A tryptophan stands out on the long, mostly hydrophobic helical face of the excreted virulence factor EspC from Couchioplanes caeruleus. The starting design, a 69-residue minibinder, lays two helices along this face. All structures and outcomes here are predictions, with no measurements behind them.

Target: MPDYNWFSDENIQVAADGIRAEAKKWYDLSDRMTTVSNAAKDQTLTVGAFVVTDISGVVTAADLSSAYNQMHTWLNGLFSQAVDEFDKFGKALMQIADWYEESDENSAQNFDEIASS

Starting binder: SSLLEKIRKLTRKLMISIMKGMVKFLEKVEKKEVRVAKKAGNEKLAKAYSKFLKKLMKMVREEISKMIN

This is the structural model for those sequences.
């Protein structure tokens, strides 16, 4: 059997599959970060909520409620954004792997030049 | 290949950097919310915030540990 096409295609396929394996690490992180996101969303106040016992009047129950809502919104946003961004990184790497395979047979010399720079 | 090695190095550094940044953000949020609750004289709320946010920090730190190993 001629090996010339096998060696070229095998080297390209191994590199593209390696990039896809890295993409999977980002997808896996996105999935695991969903667990953290759910833990943040599931937080319920089980202690006497926004009771104010300081008689100085510096902090009100409305101030405590506002601080909680702002924190909870920020946390939900943080983890939701992380889930989305990790998924996007995985997709970008999948696209890079596809570009690597698509251009390799038609542009092997150009691709080698890019990879070596 | 050299491209694959560059991608592996960059993605690992980026993952760790993002996750460490999330821990630092959670630390800042914990300090702020505990301080506000303590100013209100609500020690139960301060403790609840600390417990909750430290739990989230622990979960993120565990993911960082997996990346290093």
């Amino acid at each position: 059997m001629p090996d010339y096409n096998w060696f070229s295609d095998e080297n390209i396929q191994v590199a593209a599959d390696g990039i896809r394996a890295e993409a999977k690490k980002w997808y896996d992180l996105s999935d695991r970060m969903t667990t953290v996101s759910n833990a943040a969303k599931d937080q319920t106040l089980t202690v006497g909520a926004f009771v104010v016992t300081d008689i100085s009047g510096v902090v009100t129950a409305a101030d405590l409620s506002s601080a909680y809502n702002q924190m909870h919104t920020w946390l939900n946003g943080l983890f939701s954004q992380a889930v989305d961004e990790f998924d996007k990184f995985g997709k970008a790497l999948m696209q890079i792997a596809d570009w690597y395979e698509e251009s390799d047979e038609n542009s092997a010399q150009n691709f080698d030049e890019i990879a070596s720079s | 290949s050299s491209l694959l090695e560059k991608i592996r190095k960059l993605t690992r550094k980026l993952m760790i950097s993002i996750m460490k940044g999330m821990v630092k953000f959670l630390e800042k949020v914990e300090k702020k919310e505990v301080r506000v609750a303590k100013k209100a004289g609500n020690e139960k709320l301060a403790k609840a915030y600390s417990k909750f946010l430290k739990k989230l920090m622990k979960m993120v730190r565990e993911e960082i540990s997996k990346m290093i190993n």

The binder's first helix covers that tryptophan, target W26. Each mutant is made from, and compared with, the working design, meaning the best so far.

## Mutant 1

The swaps are V to W at position 29, in the first helix against target M71, and L to Y at position 45, in the second against target L64. Predicted binding trails that of the working design. The new rings add target W74, L45, F50 and Y68, but binder M22 and E33 lose contacts, so the bulk may disturb packing elsewhere.

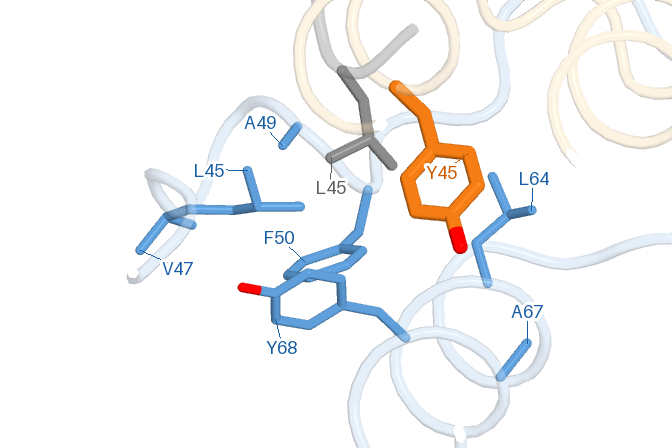
L to Y at position 45, old side chain gray and new orange, with target L45, F50, L64 and Y68 in blue. Each close-up shows one of several predicted models, with close polar atoms joined by dashes; a bond that most other predictions lack is treated as absent in the text.

## Mutant 2

L to I at position 45 alters the contact with target L64, and K to Y at position 66 removes a like charge near target R32. With these, we expect looser binding. Binder I45 trades target L64 for F50, and binder A40 loses its backbone hydrogen bonds to target T53 and D54. The branched isoleucine may unsettle the turn between the helices.

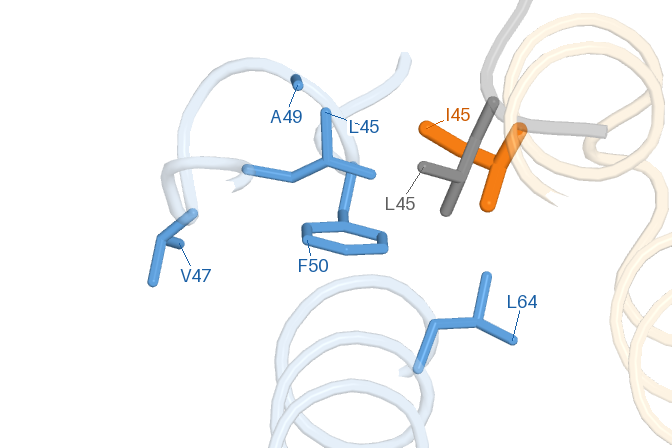
L to I at position 45, near target F50 and L64.

## Mutant 3

K to N at position 39 replaces a lysine grazing target D54 and V59, and E to A at position 63 replaces the salt-bridge partner of target R32. Modelled binding worsens sharply. Binder N39 has no stable contact, while A63 still touches the arginine but cannot pair with its charge, a likely cost.

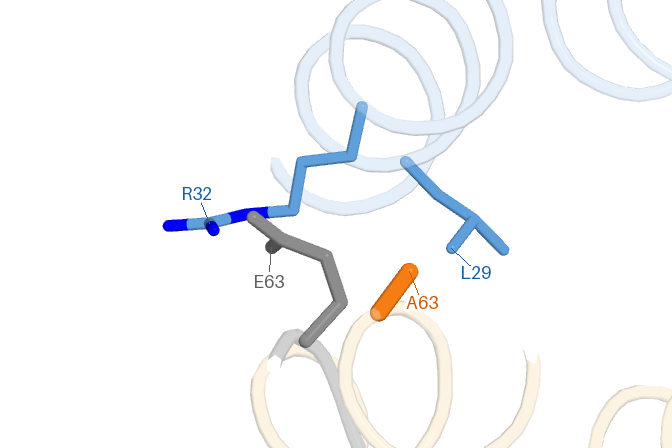
E to A at position 63, near target L29 and R32.

## Mutant 4

K to L at position 6 changes a residue with no lasting contact, and K to Q at position 32 changes one that brushes target Q70 and W74. The computed verdict is neutral. Neither new side chain engages the target, suggesting that both lysines contribute little here.

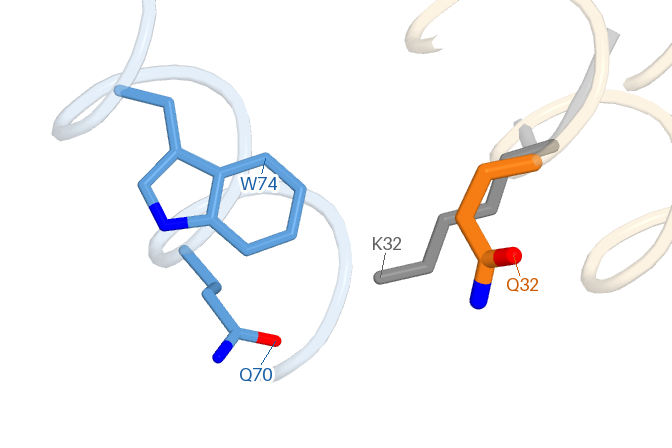
K to Q at position 32, near target Q70 and W74.

## Mutant 5

M to H at position 22 falls among target M33, L78, F79 and A82, and F to R at position 52 among target A40, Q43 and L75. The pair seems to hurt predicted binding. The histidine keeps only target L78, and the arginine only target Q43, adding a hydrogen bond to its backbone. Polar groups probably suit this greasy stretch poorly.

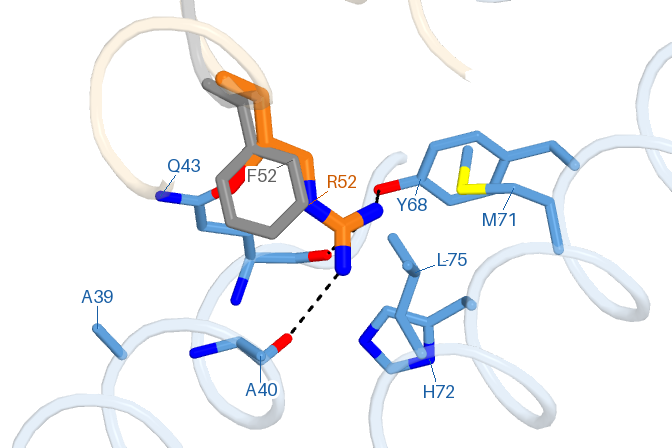
F to R at position 52, near target A40, Q43 and L75.

## Mutant 6

M to Y at position 19 replaces a side chain lying on target L29, M33 and F86, and A to I at position 37 enlarges one skimming target L64. The predicted verdict is a badly impaired binder. No reliable pose emerges; crowding by either residue is possible.

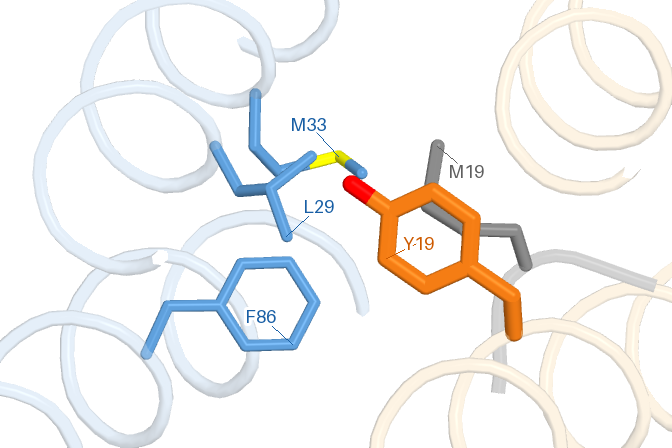
M to Y at position 19, near target L29, M33 and F86.

## Mutant 7

L to F at position 26, against target F79, accompanies F to Y at position 52, against target A40, Q43 and L75. Modelled binding falls short of the working design's. Both rings gain packing, and the tyrosine hydrogen-bonds to target A40's backbone, so local contacts do not explain the decline. Farther off, binder T11 loses its hydrogen bond to target E22, which may matter.

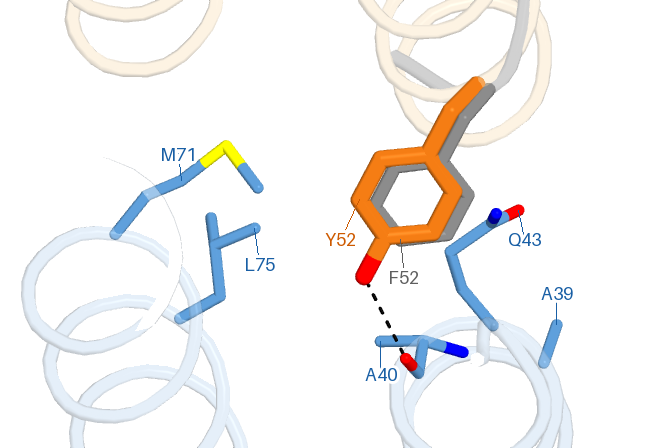
F to Y at position 52, near target A40, Q43, M71 and L75.

## Mutant 8

R to Q at position 8 and E to N at position 63 neutralize the salt-bridge partners of target E22 and R32, respectively. If we introduce both, we expect much looser binding. The binder cannot be placed with confidence, suggesting that these charge pairs help align it.

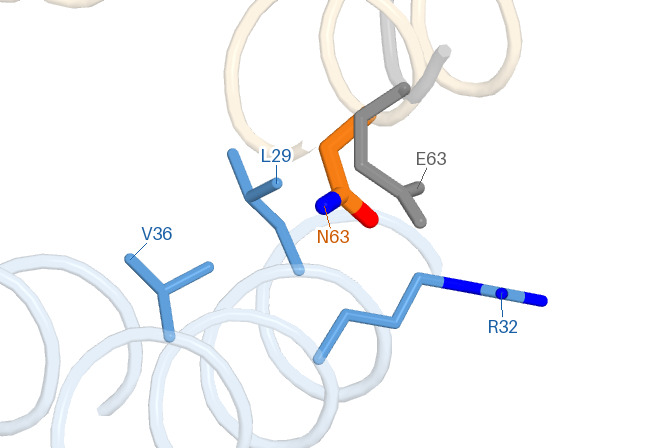
E to N at position 63, near target L29, R32 and V36.

## Mutant 9

L to Y at position 14 changes a contact with target W26 and F89, while K to F at position 44 changes a residue without a steady partner. Predicted binding worsens greatly. The pose is uncertain, but tyrosine may be too large beside the target's aromatic rings.

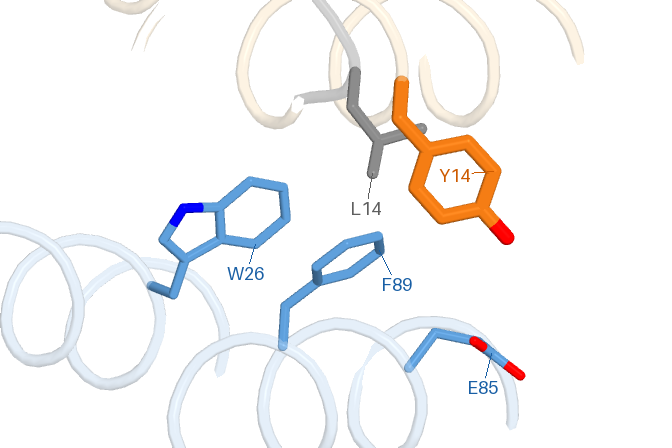
L to Y at position 14, near target W26 and F89.

## Mutant 10

I to M at position 7, on target I19, joins F to V at position 52, on target A40, Q43 and L75. The computed verdict is strongly unfavorable. There is no dependable pose to inspect; valine may be too short, though the methionine could also be responsible.

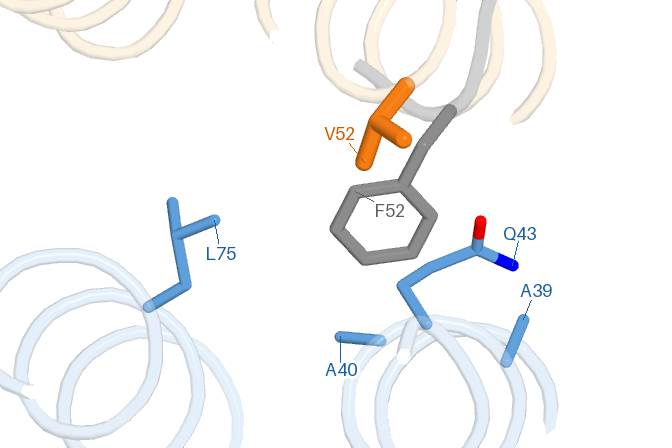
F to V at position 52, near target A40, Q43 and L75.

## Mutant 11

L to Q at position 26 puts a polar group by target F79, and E to L at position 63 removes the charge facing target R32. Together they seem to hurt modelled binding severely. The binder finds no convincing placement, plausibly because both swaps mismatch their neighbors' chemistry.

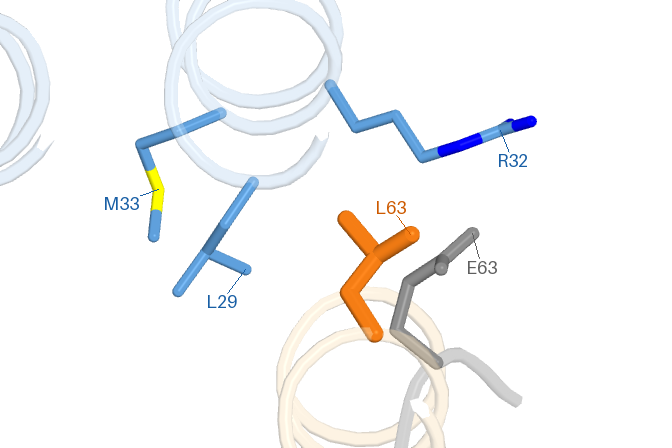
E to L at position 63, near target L29, R32 and M33.

## Mutant 12

A to F at position 48 enlarges a residue with no stable contact, and F to L at position 52, one turn along, trims the side chain on target A40, Q43 and L75. The predicted verdict is an improved binder, and both swaps enter the working design. The new ring reaches target Q43 and L45, while the leucine meets target Q43 and M71. Binder F25 and V29 also gain target W74, although binder L53 and L56 shed contacts. Moving the bulk may seat both helices better, but neither swap is tested alone.

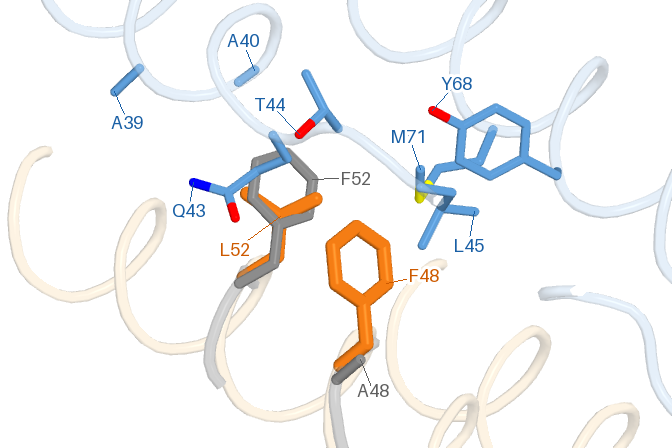
F to L at position 52 and A to F at position 48, near target Q43, L45, Y68 and M71.

## Mutant 13

T to Y at position 11 replaces a residue that hydrogen-bonds to target E22 and touches W26. L to F at position 56 enlarges one against target A39, A40 and L75. Computed binding lags far behind the working design's. No trustworthy pose results, perhaps because one or both sites lack room for a ring.

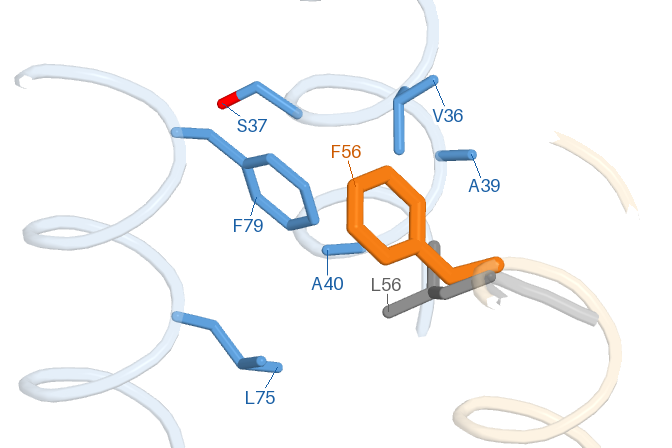
L to F at position 56, overlaid on the earlier pose, near target A39, A40, L75 and F79.

## Mutant 14

R to K at position 8 alters the salt-bridge partner of target E22. L to Y at position 45 replaces a leucine now touching target L45, F50 and L64. With both, we expect far looser binding. The lysine keeps its charge yet loses the bridge, possibly through shorter reach. The tyrosine gains target Y68 but gives up target L45 and L64, and may fit poorly beside the turn.

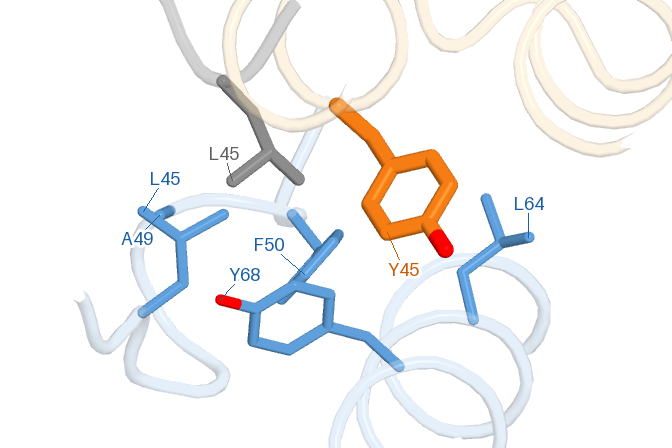
L to Y at position 45, near target L45, F50, L64 and Y68.

## Mutant 15

T to I at position 11 removes the hydroxyl bonded to target E22, and F to T at position 48 removes the ring on target Q43 and L45. Predicted binding worsens steeply. The pose is unresolved, and either loss could contribute.

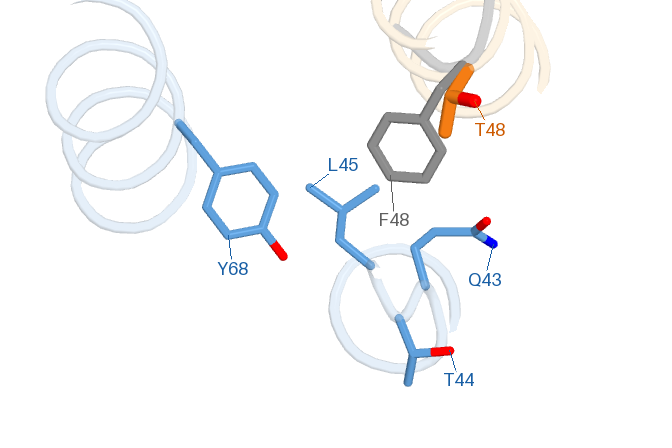
F to T at position 48, overlaid on the earlier pose, near target Q43, L45 and Y68.

## Mutant 16

L to F at position 3, against target Y100, comes with M to Q at position 67, against target L29. The modelled verdict is an improved binder, and both swaps are kept. The phenylalanine spans target I19, I96 and Y100, while the glutamine only grazes target R32. Binder E63 picks up target L29, though binder M19 and M59 lose contacts. The ring's wider reach is a plausible cause, but its effect is not isolated.

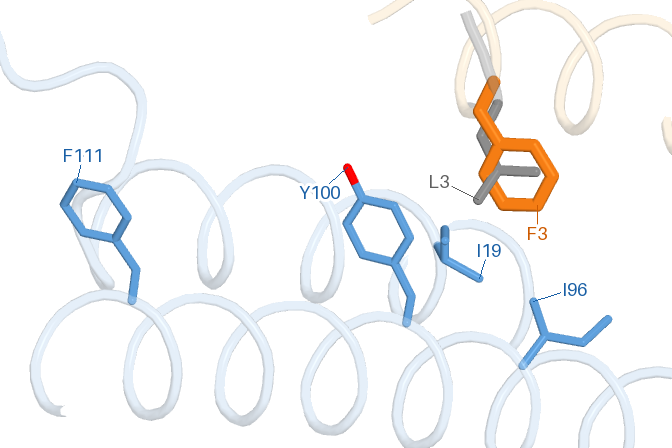
L to F at position 3, near target I19, I96 and Y100.

## What the target wants

Mutant 16 is the best design overall, predicted to bind far better than the start. It carries L to F at position 3, A to F at position 48, F to L at position 52 and M to Q at position 67.

Final binder: SSFLEKIRKLTRKLMISIMKGMVKFLEKVEKKEVRVAKKAGNEKLAKFYSKLLKKLMKMVREEISKQIN

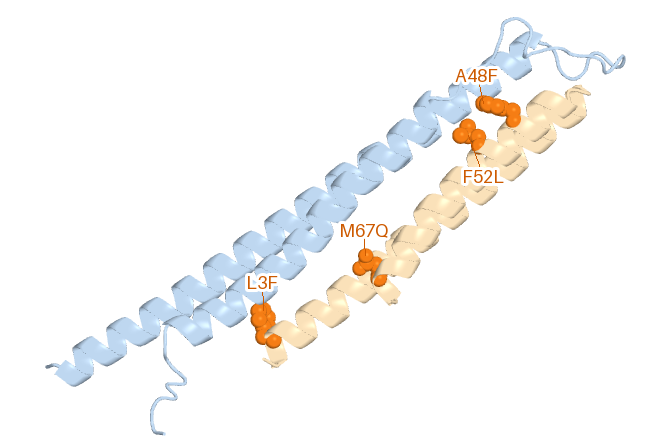
The final complex, target pale blue and binder pale orange, with side chains that differ from the start as orange spheres.

Every mutant pairs two swaps, so preferences at single positions are inferences. The predictions favor a continuous hydrophobic face, with binder L14, M15 and I18 around target W26, and binder M22, F25, L26 and V29 along target W74, L78 and F79. They favor phenylalanine at binder positions 3 and 48, where it reaches additional hydrophobic surface, alongside leucine at 45, 52 and 56.

They also favor keeping the polar anchors: binder R8 and T11 on target E22, binder E63 on target R32, and the turn at binder positions 40 to 42 hydrogen-bonded to the target's loop.

The swaps to avoid, on these predictions, are those that remove the anchors, put polar side chains at binder positions 22, 26 or 52, or add rings at 11, 14, 19, 26, 29, 45 or 56. Extra local contacts do not ensure better predicted binding, so each swap needs judging across the whole interface.